The target is cytochrome C biogenesis protein CcdA from Pseudomonadota, possibly just one domain of it: MKFIVIETTYPNLQQAKNLAEILLKNKFAACVQFQKIESTYVWEGKIENSHEILVSIKTISSFFDEIEKIIKKHHSYETPQIIATVINQGSKDYLEWVEKSLA

The starting binder is a nanobody, numbered sequentially along its chain: QVQLVESGGGLVQAGGSLRLSCVVSGSDLGFVTLGWYRQAPGKQRELVAAIYFSGRTRYVDSVKGRFTISKDNAKKTVYLQMNSLKPEDTADYFCNLRGVLDTDIDVWGQGTQVTVSS

Computed backbone of the complex, before any changes:
């Protein structure tokens, strides 16, 4: 079992908050954080720039599959960003809180 | 609308086995979390096993290696195979269905009694 951060993006805060509510009520995530970001990428041969909401999900690795399926079910993007980063270190009290907050 | 009916409880000697069944009506088994809980007299209801919509399972430590939760989507049935039963497993066993996307859905069955004699 590993502590992880899962990242995804949404075009607006309302969609990001809808995901967070589902994850928190199911106890698949302990904490969901939002950041306003600019993204630059190639789409159909052109460099595009967009404003998005980055969603950071504090959880454990055993819930990755559930979270991925929920994101894909209710995402407007064809290929949404769904990536995980392992939390190598964290304060003991915080990581215990994360684990106790989960199903 | 959603209803759960448990069966398969009874009296069994220590070391024996039982298989509990929970038939779900009014819902399919997609995007739900299914669980078995138990409650001994004078105690709070506690989780025994869960099966998530992904198929992943979770067990309380005291039943690991002895109990197995499974489901049959076509029969809309969730099972609890209980092996190597101990007197401390004696309780009312309840099936639970929780909606994953519709978090207001939280439905319980009426329960089935399991009694393990020493």
């Amino acid at each position: 079992m590993k502590f992880i951060v899962i990242e995804t993006t949404y075009p607006n805060l309302q969609q990001a908050k809808n995901l967070a509510e589902i994850l928190l009520k199911n106890k698949f995530a302990a904490c969901v954080q939002f950041q306003k970001i600019e993204s630059t990428y190639v789409w159909e041969g052109k460099i595009e720039n967009s404003h998005e909401i980055l969603v950071s999900i504090k959880t454990i690795s055993s819930f990755f599959d559930e979270i991925e399926k929920i994101i894909k079910k209710h995402h407007s993007y064809e290929t949404p960003q769904i990536i995980a980063t392992v939390i190598n270190q964290g304060s003991k009290d915080y990581l215990e809180w994360v684990e106790k907050s989960l199903a | 609308q959603v209803q759960l009916v448990e069966s398969g409880g009874g009296l069994v000697q220590a070391g024996g086995s039982l298989r509990l069944s929970c038939v779900v009506s009014g819902s399919d088994l997609g995007f739900v979390t299914l669980g078995w809980y138990r409650q001994a007299p004078g105690k709070q209801r506690e989780l025994v096993a869960a099966i998530y919509f992904s198929g992943r399972t979770r067990y309380v430590d005291s039943v690991k290696g002895r109990f197995t939760i499974s489901k049959d989507n076509a029969k809309k049935t969730v099972y609890l195979q209980m092996n190597s039963l101990k007197p401390e497993d004696t309780a009312d066993y309840f099936c639970n269905l929780r909606g994953v996307l519709d978090t207001d859905i939280d439905v319980w069955g009426q329960g089935t009694q399991v009694t393990v004699s020493s």

All structures and outcomes here are computed predictions, untested by experiment.

The binder's S54, in CDR2, hydrogen-bonds to target E66, while V100, in CDR3, rests against target N26 and I70. What's the verdict on S to E at position 54 with V to T at position 100?

Unfavorable: predicted binding is far weaker, and no reliable pose emerges. Placing a glutamate beside E66 may cause repulsion, though either swap could be responsible.

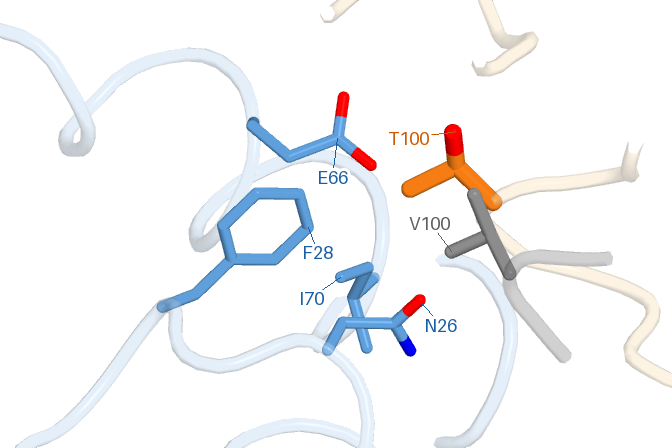
V to T at position 100 near target N26, F28 and I70, with the old side chain gray, the new one orange and target residues blue. Throughout, dashed lines are the polar contacts of just the one model drawn; the text goes by what most predictions agree on, which may be fewer bonds.

In CDR2, Y52 lies against target F28, F63 and E66. Does Y to L at position 52, with S to R at position 54 beside E66, undermine the parent, the best design so far?

Yes, severely: the model cannot place this candidate with confidence. Arginine complements E66 in charge but may be too bulky, and leucine gives up an aromatic ring.

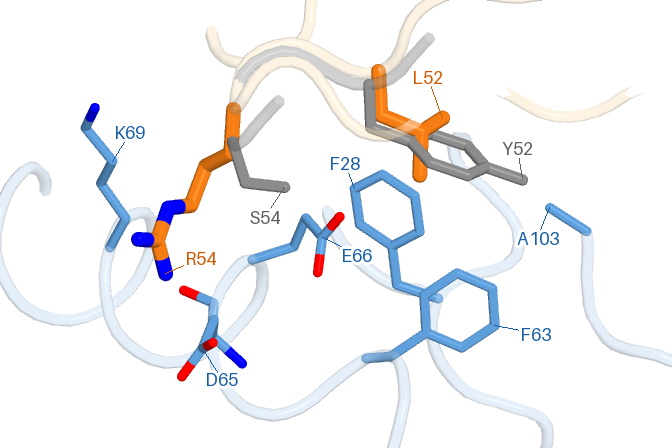
Y to L at position 52 and S to R at position 54, near target F28, F63 and E66.

Would S to A at position 54 alone, removing a hydroxyl beside target E66, improve, impair or maintain binding?

It likely improves it, and this candidate becomes the parent. A54 packs against target D65 and E66, and the backbones of A54 and G55 hydrogen-bond to E66. Binder R56 loses its salt bridge to E66, but a methyl group apparently lets the loop settle well against this helix.

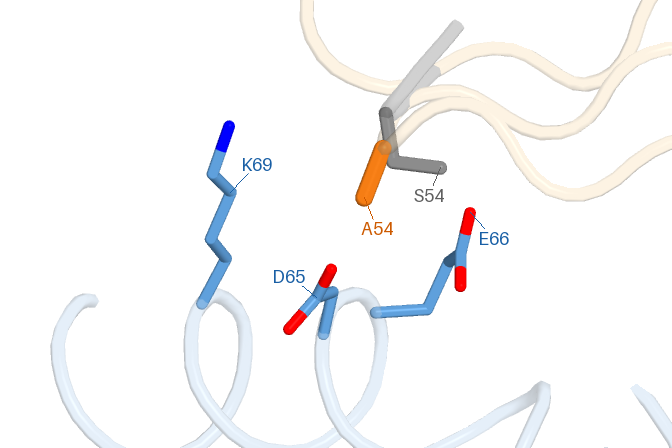
S to A at position 54, near target D65, E66 and K69.

A54 now touches target D65 and E66, and L101 in CDR3 touches target I22, K73 and H74. Does binding get better or worse with A to G at position 54 and L to M at position 101?

Much worse, most likely. G54 only grazes E66, the neighboring backbone hydrogen bonds disappear, and M101 trades K73 and H74 for I70. Extra flexibility may unsettle both loops.

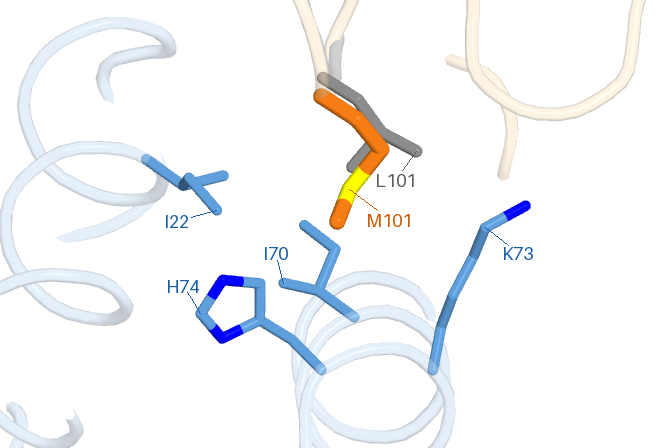
L to M at position 101, near target I22, I70, K73 and H74.

Y52 covers target F28, F63, E66 and A103, and L101 meets I22, K73 and H74. Do Y to D at position 52 and L to I at position 101 loosen the binder's hold?

Yes, the predicted hold is greatly reduced, with no dependable pose. Aspartate seems ill-suited to phenylalanines and a glutamate, although isoleucine's branching could also contribute.

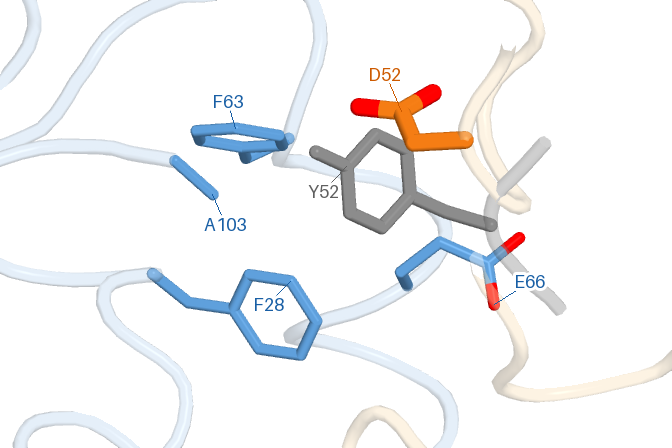
Y to D at position 52, near target F28, F63, E66 and A103.

V100 packs against target N26, F28 and I70, next to L101 on I22, K73 and H74. What's the verdict on V to T at position 100 with L to E at position 101?

Unfavorable: modelled binding weakens. E101 forms a salt bridge with K73 and a hydrogen bond with H74, but it leaves I22, and T100 leaves I70. The polar gains apparently do not repay the lost hydrophobic packing.

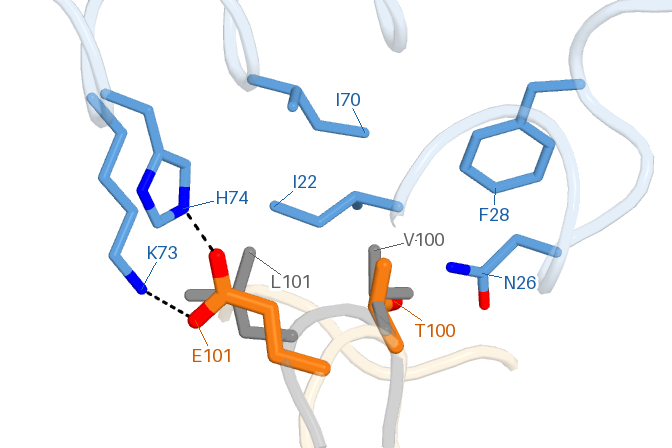
V to T at position 100 and L to E at position 101, near target I22, I70, K73 and H74.

A54 sits against target D65 and E66, and V100 against N26, F28 and I70. Do A to I at position 54 and V to K at position 100 undermine the parent?

Yes, badly, in a prediction that yields no trustworthy pose. Isoleucine may crowd the helix, while lysine brings charge to a largely nonpolar spot.

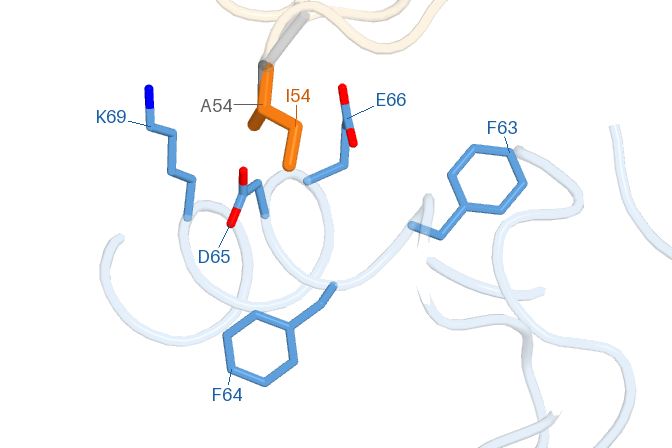
A to I at position 54, laid onto the parent's pose, near target D65, E66 and K69.

Along CDR3 from V100, which touches target N26, F28 and I70, binder T103 just brushes K25 and N26. Would V to Y at position 100 and T to W at position 103 improve, impair or maintain binding?

They likely impair it. Y100 reaches I22 and hydrogen-bonds to H74, and W103 packs against K25 and N26, but L101 loses K73. The large rings may displace packing that already works.

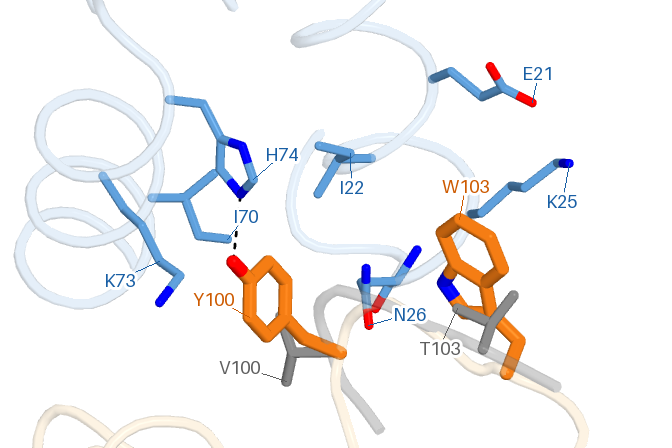
V to Y at position 100 and T to W at position 103, near target I22, K25, N26 and H74.

G99 in CDR3 hardly reaches target N26. Is binding better or worse with G to N at position 99?

Most likely neither, so the parent stays. N99 is just as peripheral, which probably explains the tolerance.

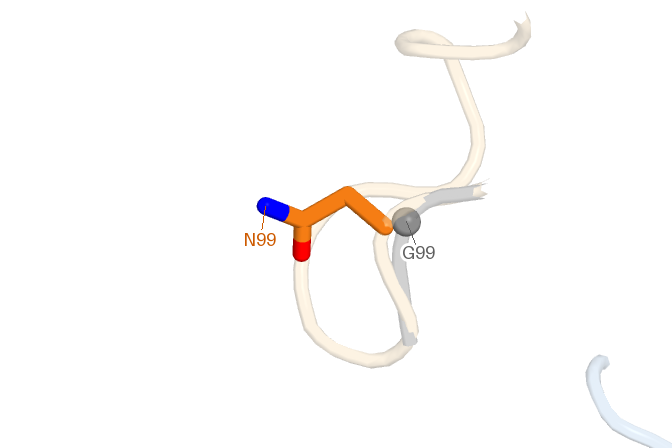
G to N at position 99, with no target residue close enough to draw.

Does Y to V at position 52, where the ring meets target F28, F63, E66 and A103, reduce the hold?

Yes, the computed hold falls sharply, and the pose becomes uncertain. This lone swap suggests that hydrophobicity is not enough: the site seems to need a broad ring.

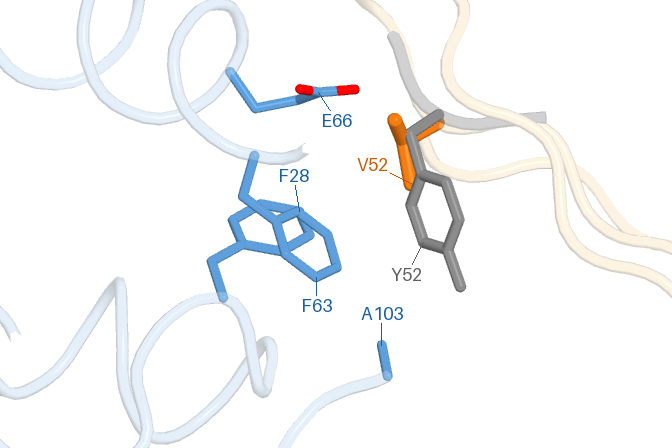
Y to V at position 52, near target F28, F63, E66 and A103.

G55 in CDR2 hydrogen-bonds to target E66 through its backbone, and L101 spans I22, K73 and H74. What's the verdict on G to N at position 55 with L to V at position 101?

Unfavorable: weaker binding is expected. N55 keeps the backbone bond, but V101 retains only H74. Valine's shorter reach is the more visible explanation.

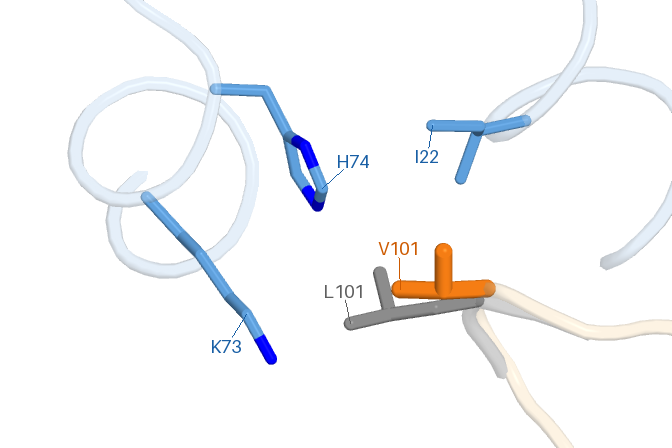
L to V at position 101, near target I22, K73 and H74.

G30 in CDR1 has no stable target contact, whereas F53 in CDR2 touches target F28, E66, K69 and I70. Do G to E at position 30 and F to P at position 53 undermine the parent?

No, they are predicted to build on it, and both carry forward. E30 forms a salt bridge with K69, while P53 packs only against K69. Charge pairing and a stiffer CDR2 may outweigh the lost ring, though their contributions cannot be separated.

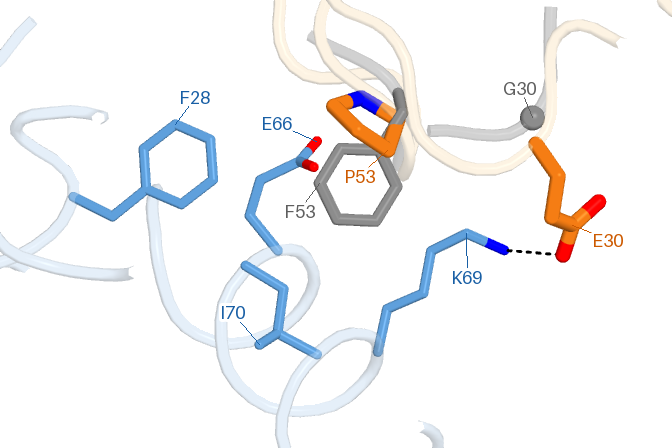
G to E at position 30 and F to P at position 53, near target F28, E66, K69 and I70.

F31 in CDR1 lies against target K69 and K73. Would F to D at position 31 improve, impair or maintain binding?

It likely impairs it. D31 makes a salt bridge with K73 but leaves K69, and binder E30 and L101 lose packing against these lysines. Covering their hydrocarbon stems seems more valuable here than pairing another charge.

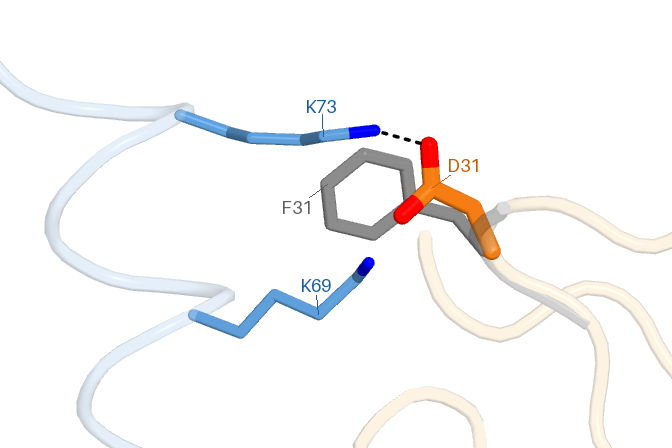
F to D at position 31, near target K69 and K73.

Y52 now touches target F28, E66 and A103, while R56 in CDR2 contacts S62, F63, E66 and A103. Is binding better or worse with Y to F at position 52 and R to S at position 56?

Better, most likely, and both swaps join the parent. F52 regains F63, S56 hydrogen-bonds to E66 and the backbone of S62, and binder R58 now engages S62, F63 and A103. The smaller side chains may make room for R58, though neither swap is tried alone.

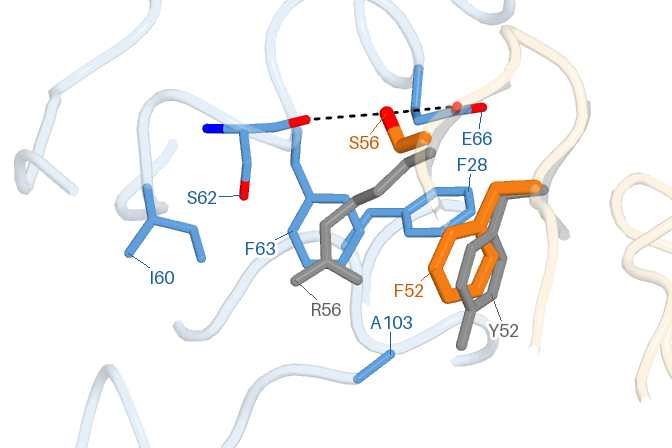
Y to F at position 52 and R to S at position 56, near target F28, S62, F63, E66 and A103.

T33 in CDR1 skims target F28, as G99 does N26. Do T to D at position 33 and G to N at position 99 reduce the hold?

Yes, the modelled hold drops steeply, leaving no credible pose. Since N99 is tolerated in an earlier parent, suspicion falls on D33, whose charge may be poorly accommodated near F28.

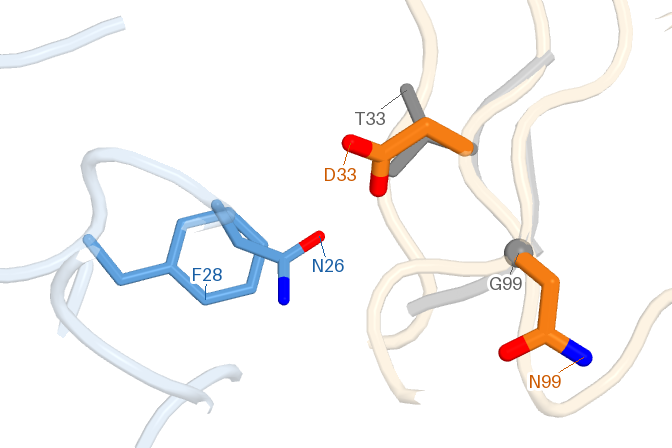
T to D at position 33 and G to N at position 99, laid onto the parent's pose, near target N26 and F28.

F52 contacts target F28, F63, E66 and A103, and V100 contacts N26 and I70. What's the verdict on F to L at position 52 with V to Q at position 100?

Unfavorable: predicted binding is far weaker, without a settled pose. This fits every other removal of the ring at 52, although polar glutamine may share the blame.

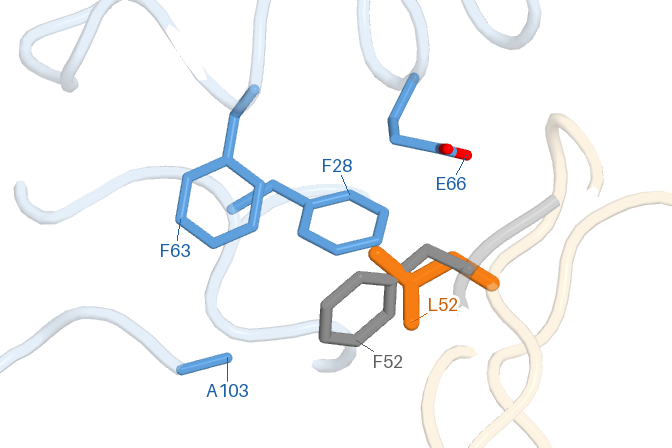
F to L at position 52, near target F28, F63, E66 and A103.

Does L to N at position 101, where leucine packs against target I22, K73 and H74, undermine the parent?

Yes, the prediction worsens. N101 hydrogen-bonds to H74 but loses the packing, suggesting that leucine's nonpolar surface matters more.

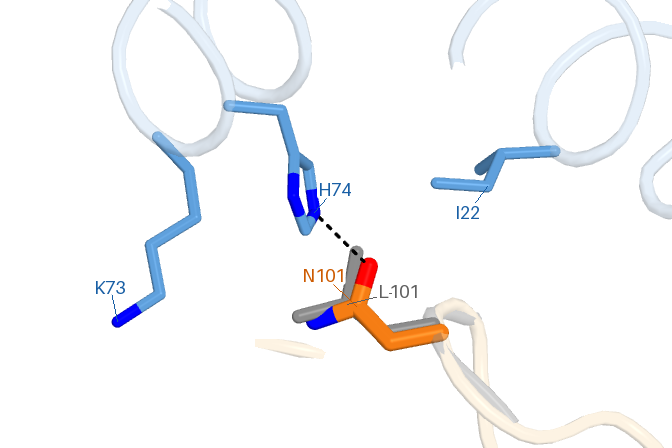
L to N at position 101, near target I22, K73 and H74.

The best design overall carries E30, F52, P53, A54 and S56, and is predicted to bind far better than the start, in a confidently modelled pose: QVQLVESGGGLVQAGGSLRLSCVVSGSDLEFVTLGWYRQAPGKQRELVAAIFPAGSTRYVDSVKGRFTISKDNAKKTVYLQMNSLKPEDTADYFCNLRGVLDTDIDVWGQGTQVTVSS

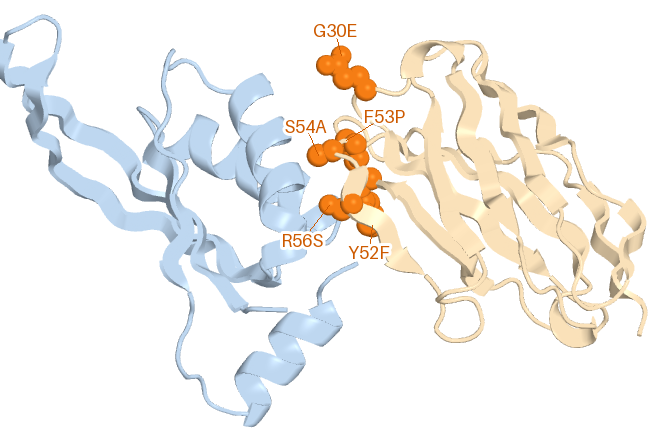
The final complex, with the target pale blue, the binder pale orange and side chains changed from the start as orange spheres.

What does this target want from a binder? The predictions favor an aromatic ring at binder position 52 against target F28 and F63, and alanine at 54, with the neighboring backbone hydrogen-bonding to target E66. Binder S56 with R58 suits target S62 and its surroundings, while E30 with P53 suits target K69. Nonpolar packing is favored from binder F31 on target K69 and K73, V100 on N26 and I70, and L101 on I22, K73 and H74.

The predictions argue against losing the ring at 52 or trading the packing at 31 or 101 for polar bonds. On the less certain evidence of paired swaps, they also discourage glycine or bulky residues at 54, aspartate at 33, and polar or large residues at 100.